The target is a DsrE family protein from Meiothermus, possibly a single domain of it.

Target sequence: MSLKKLIFFVTSGPANPSQATRAFRFAKTAHAEGLPAEVRLAGEAVLFARTQEFAALPSDSPLREHMQAVMDTPEIKVTLCPVSAQRHVLTKEHLVHPRFEFKYLAKVLREVSEGSAEFIYLG

Starting nanobody, numbered sequentially along the chain: DVQLVESGGGSVQAGGSLRLSCAASGRTISDFITAWFRQAPGKEREFVVAINVGDGRTSYADSVKGRFTISVDNAKDTVYLQMNSLKPEDTAVYYCAALDLRRSEDGSYQYWGLGTQVTVSS

Predicted structure:
């Protein structure tokens, strides 16, 4: 029996980075506890996945630290809402990491409905 | 489906200007991100600029910022690339591409033109 994946869902963008900071920290912590983890970005939060946005974070930013840890951990998935990404011209060419994926809402809903994932909305 | 046709390529001396066009047919381009890519001989294809045709938001590669400008004419379903202050390293085949992320499984550009040659001589 597999453990359910925890999906930490964020929509707040760079104007209020605290929820994204929590999402990446929670995903890192969940993974350290042996729990499968995903960070899902939608709305303005997709902007955190942009190379230039990540590069602009201060060197002592907690968000930078936690995002880097997640990017260094292949087992933690990071997914983006395609509708939100298109609105912001955020394509594969702009992603800070090649393992970040565009994931349709229908696939997320199927995972939750089948009991293989739990949604944790952070805002 | 969308068909993309580039035009406006040619030869120019360094410091000169060219304007490329990408004419779309089949579907209106307002549903797409449209981009220019370029490929020099012996090199991999590289990103130049993209525009969300519906709202005009753009993203430029650092190597062309300030020199290249993308624009759109929705009535003609045409995207333009104004290239100023051209350098020999801008020599390449320029490709127009279109993507609707809401309908793309992996985020790759779905439609491509055949390209137009730009040659910048010293």

Every structure and outcome here is a computed prediction, not a laboratory measurement.

Q: Say whether R57->V, in the binder's CDR2, raises predicted binding.

A: It does. R57 hydrogen-bonds to the target's H88 and the backbone of R87, whereas valine rests against H88 and V89. The gain comes even though the binder's F47 loses the target's E93 and its S59 stops packing against H94. A compact nonpolar group probably suits this surface better than a long, positive side chain near the target's own R87. This variant becomes the template, the design on which the next substitution is made.

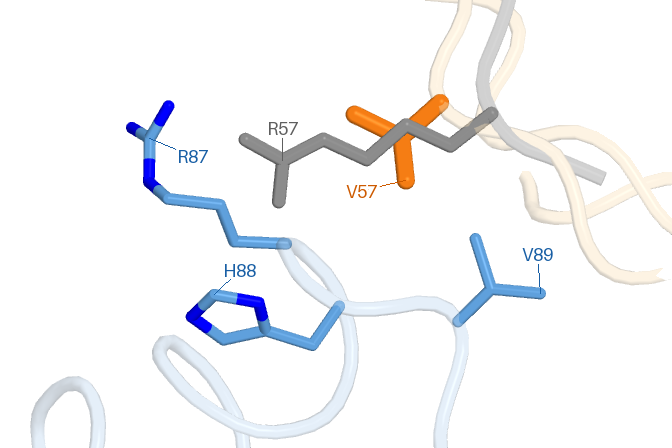
R57->V beside target R87, H88 and V89, with the old side chain gray, the new one orange and the target's residues blue. The close-ups each come from a single predicted structure, whose polar contacts are dashed; the discussion ignores those that don't recur across predictions.

Q: Is the interaction with the target likely to be reinforced by R102->L, in CDR3?

A: No, it is likely undermined. R102 lies against the target's V83. Leucine keeps that contact, reaches P82 and forms a backbone hydrogen bond to Y104, so the contacts do not explain the decline. The template keeps R102.

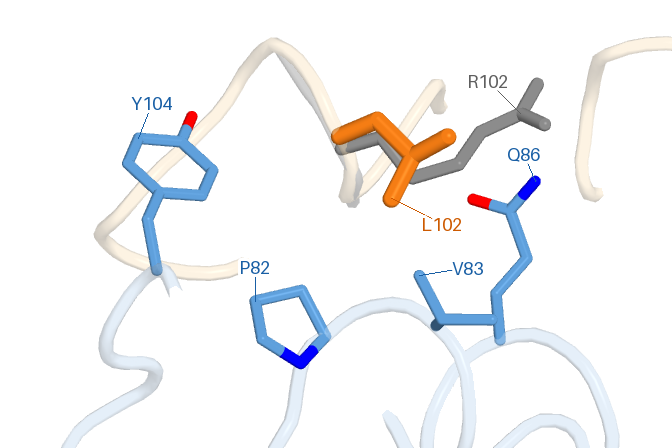
R102->L with target P82, V83, Q86 and Y104.

Q: Predict the direction in which L101->M, in CDR3, shifts affinity.

A: Downward; affinity likely drops. L101 nestles against the target's A85, Q86 and F102, and its backbone hydrogen-bonds to Q86. Methionine trades A85 for P82 and keeps the rest, while the binder's G107 gains a backbone-to-backbone bond with the target's K92. Branched leucine may fit this patch more snugly than flexible methionine. L101 stays.

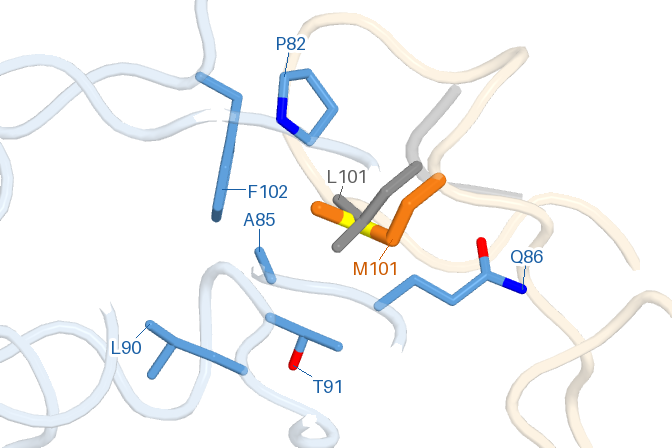
L101->M among target P82, A85, Q86, L90, T91 and F102.

Q: Is the N52->K variant, altered in CDR2, expected to bind less well than the template?

A: Yes, far less well. N52 hydrogen-bonds to the backbone of the target's Q86, and with lysine no reliable binding pose emerges. Lysine is plausibly too long to reproduce that bond, and would bring positive charge near the target's R87. The substitution is dropped.

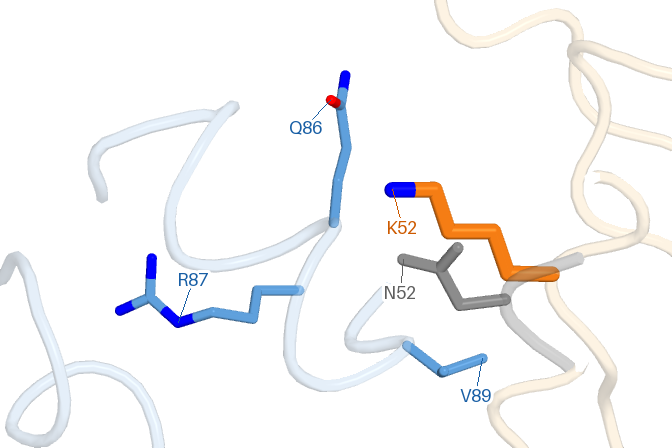
N52->K near target Q86, R87 and V89.

Q: Say whether D55->N, in CDR2, raises predicted binding.

A: It does. D55 forms a salt bridge with the target's R87, while asparagine hydrogen-bonds to that residue's backbone. The binder's F47 also regains E93, and its S59 loses touch with V89. Exposed salt bridges often contribute little because water competes for both charges, so a neutral amide anchored to the main chain may be worth more. The template now carries V57 and N55.

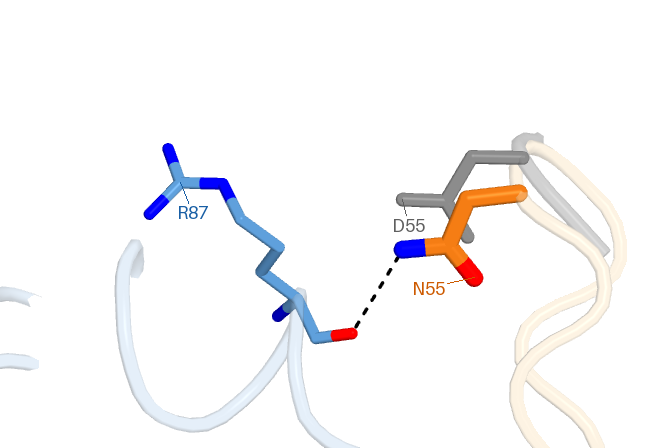
D55->N beside target R87.

Q: Is the interaction likely to be reinforced by S59->Y, in CDR2?

A: No, it is likely weakened. S59 touches the target's H94 and hydrogen-bonds to it. Tyrosine spreads across R50, Q52, V89 and H94, but its hydrogen bond goes to Q52. Elsewhere the binder's D100 gains a bond to Q86, and F47 loses E93. The broader footprint apparently fails to repay the lost H94 bond and the disturbance nearby. Serine is retained.

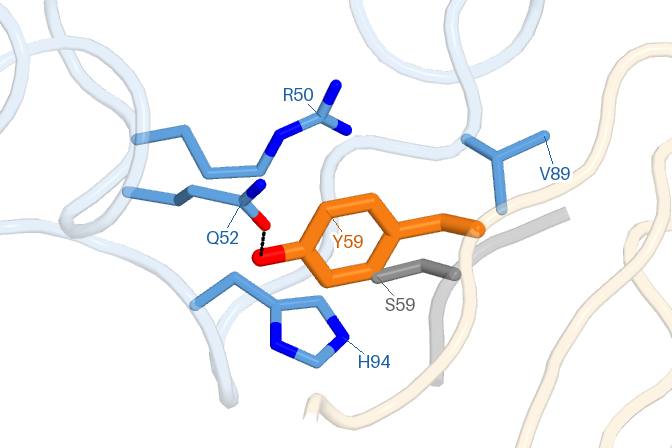
S59->Y with target R50, Q52, V89 and H94.

Q: Which way should L101->M, in CDR3, shift affinity on the present template?

A: Downward, in the prediction. Methionine keeps the target's Q86 and F102 and reaches P82 and T91, but again gives up A85. The binder's F47 also comes away from E93. A decline on both templates supports the idea that leucine's shape matters, and L101 remains.

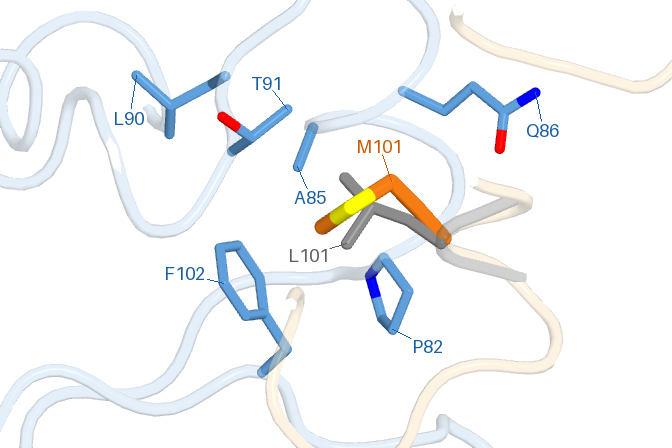
L101->M surrounded by target P82, A85, Q86, L90, T91 and F102.

Q: Is the R103->A variant, altered in CDR3, predicted to bind less well than the template?

A: No, about as well. Arginine and alanine both only graze the target's Y104, which suggests this side chain contributes little. A new backbone hydrogen bond from the binder's D106 to the target's K92 brings no evident benefit. The template is unchanged.

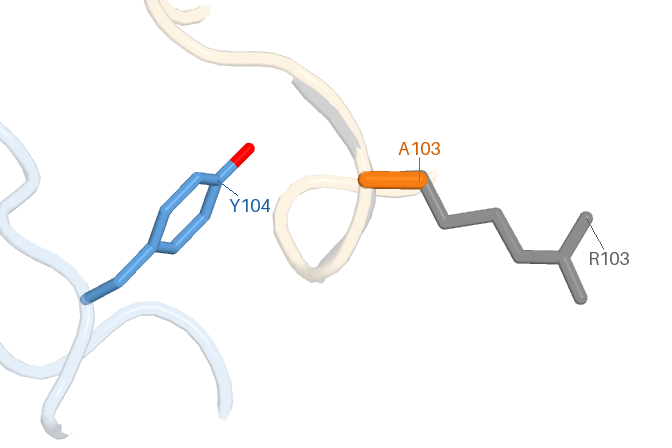
R103->A next to target Y104.

Q: Say whether G107->R, in CDR3, raises predicted binding.

A: It doesn't; it lowers it sharply. G107 just brushes the target's K92 and F102, yet the arginine variant cannot be placed on the target with confidence. The loop may need glycine's backbone freedom, or there may be no room for a large positive group beside K92. Glycine stays.

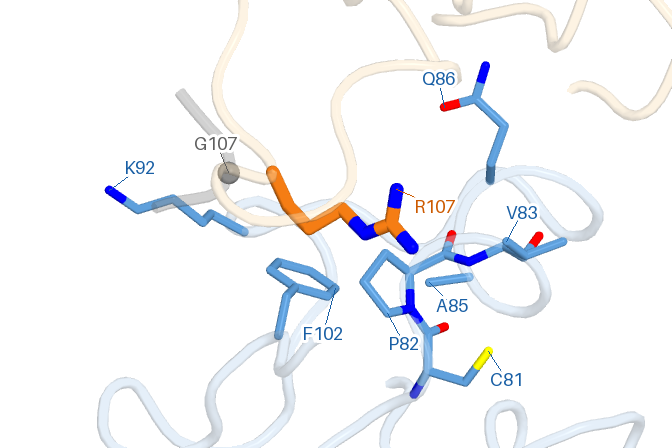
G107->R laid onto the earlier design's pose, with target C81, P82, V83, A85, Q86, K92 and F102.

Q: Is the interaction likely to be reinforced by L101->Q, in CDR3?

A: No, it is likely to be severely undermined. Leucine's packing on the target's A85, Q86 and F102 gives way to a complex with no dependable pose. Burying a polar amide against alanine and phenylalanine is probably costly. Since methionine loses less, the site seems to need nonpolar character first and the proper shape second. The template keeps leucine.

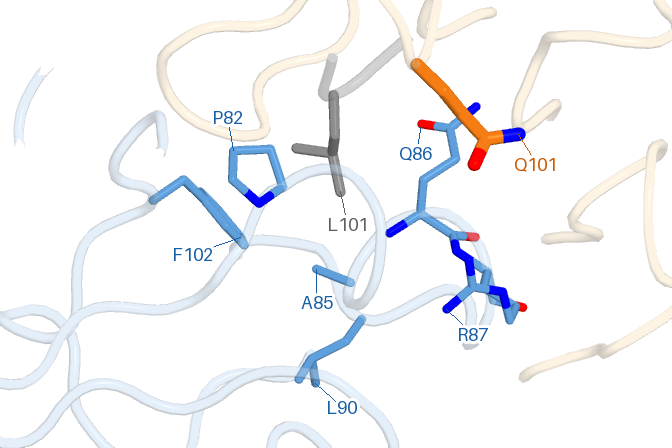
L101->Q laid onto the earlier design's pose, with target P82, A85, Q86, R87, L90 and F102.

Q: Predict the direction in which L99->H, in CDR3, shifts affinity.

A: Steeply downward, by the prediction. L99 leans on the target's T91, whereas histidine hydrogen-bonds to Q86. The binder's Y60 gains a backbone bond to Q52, and its S104 picks up P82 and a side-chain bond to Y104. However, the binder's D31 loses its bond to Q86, I33 leaves T91 and F47 leaves E93. The polar ring appears to unsettle the packing around T91 and shift the whole interface. It is not kept.

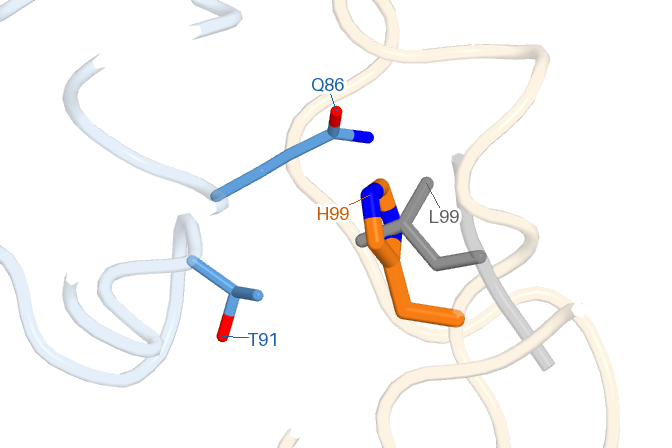
L99->H with target Q86 and T91.

Q: Is the S108->P variant, altered in CDR3, expected to bind less well than the template?

A: Yes, much less well. S108 makes only glancing contact with the target's K92, but proline leaves the binding pose uncertain. Proline restricts the backbone and lacks an amide hydrogen, so it may distort the loop. S108 is retained.

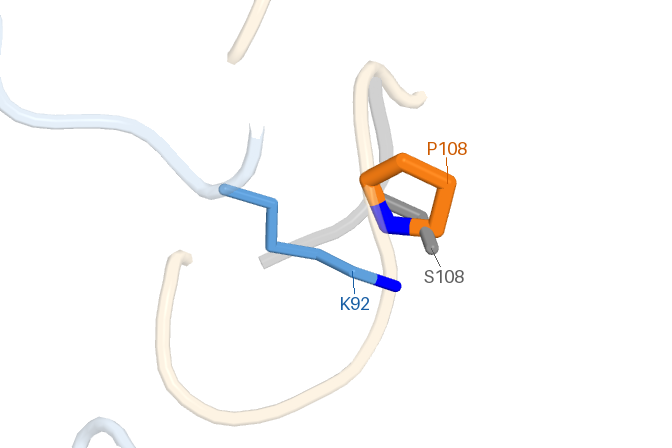
S108->P laid onto the earlier design's pose, beside target K92.

Q: Say whether D106->W, in CDR3, raises predicted binding.

A: It doesn't; predicted binding falls a long way. D106 scarcely meets the target's K92, and the tryptophan variant finds no convincing pose. The bulky ring may crowd the interface, or aspartate may help shape the loop and complement the lysine's charge. The template keeps D106.

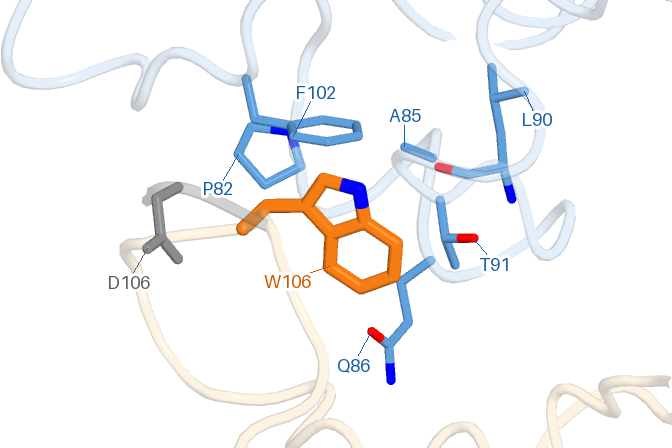
D106->W laid onto the earlier design's pose, with target P82, A85, Q86, L90, T91 and F102.

Q: Is the interaction likely to be reinforced by T34->I, in CDR1?

A: Yes, it is likely reinforced. Neither side chain touches the target consistently, and the neighbouring I33 loses the target's T91, so contacts do not account for the gain. Isoleucine might pack better within the nanobody and steady its loops. I34 joins the template.

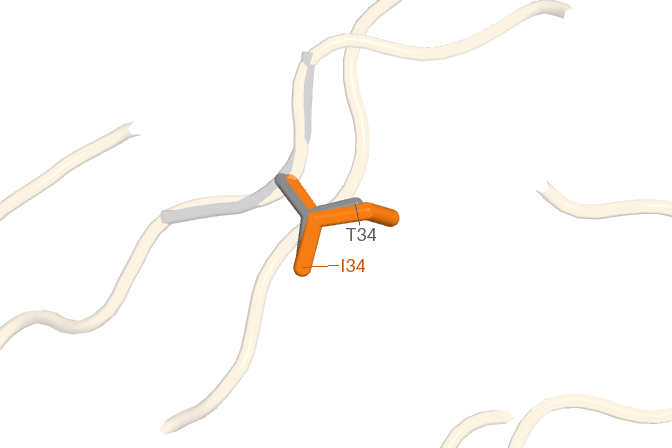
T34->I, with no target residue close enough to be drawn.

Q: Predict the direction in which S104->M, in CDR3, shifts affinity.

A: Downward; affinity likely drops a great deal. The backbone of the binder's S104 hydrogen-bonds to the target's Y104. Methionine keeps this bond and adds packing on P82, Q86, T91 and F102. The binder's S59, E105 and G107 gain contacts with V89, Y104 and K92, respectively. Yet its D31 and I33 both lose Q86, and F47 loses E93. Methionine seems to intrude on the patch that L101 occupies, displacing established contacts. Serine stays.

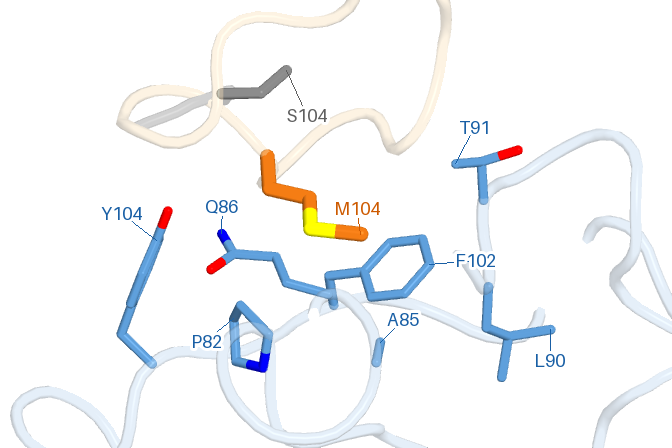
S104->M among target P82, A85, Q86, L90, T91, F102 and Y104.

The best design carries T34->I/D55->N/R57->V. It is predicted to bind far better than the starting nanobody, and its interface is modelled with confidence.

Final sequence: DVQLVESGGGSVQAGGSLRLSCAASGRTISDFIIAWFRQAPGKEREFVVAINVGNGVTSYADSVKGRFTISVDNAKDTVYLQMNSLKPEDTAVYYCAALDLRRSEDGSYQYWGLGTQVTVSS

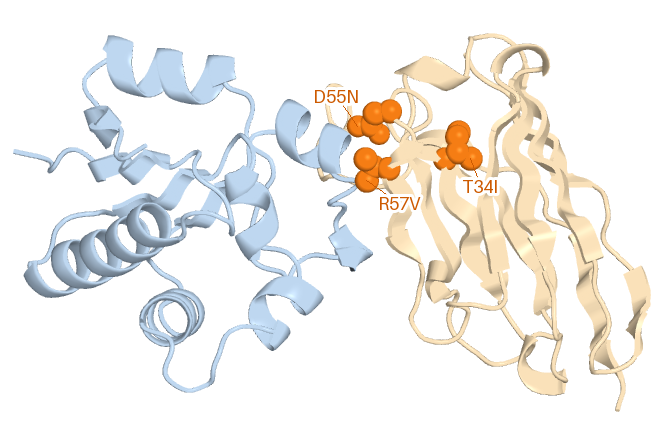
The whole final complex, with the target pale blue, the binder pale orange and the side chains that differ from the start as orange spheres.

The predictions favor a binder centred on the target's Q86, held by the backbones of the binder's D31 and L101, the amide of N52 and the packing of I33. They favor leucine at binder position 101 against A85 and F102, and at 99 against T91. In CDR2, they prefer neutral asparagine at 55 for the backbone of the target's R87, compact valine at 57 for H88 and V89, and small, polar serine at 59 for H94. The framework's F37 and F47 cover the target's E93, while the binder's R102 rests on V83, S104 bonds to Y104 and S108 to K92. Away from the contact surface, isoleucine is preferred to threonine at 34.

The predictions disfavor polar replacements for the binder's L99 and L101, larger side chains at 52, 59, 104, 106 and 107, leucine at 102 and proline at 108. Light contact does not make a CDR3 position safe to change, and extra contacts tend not to help when they displace those already holding the target's Q86 and E93.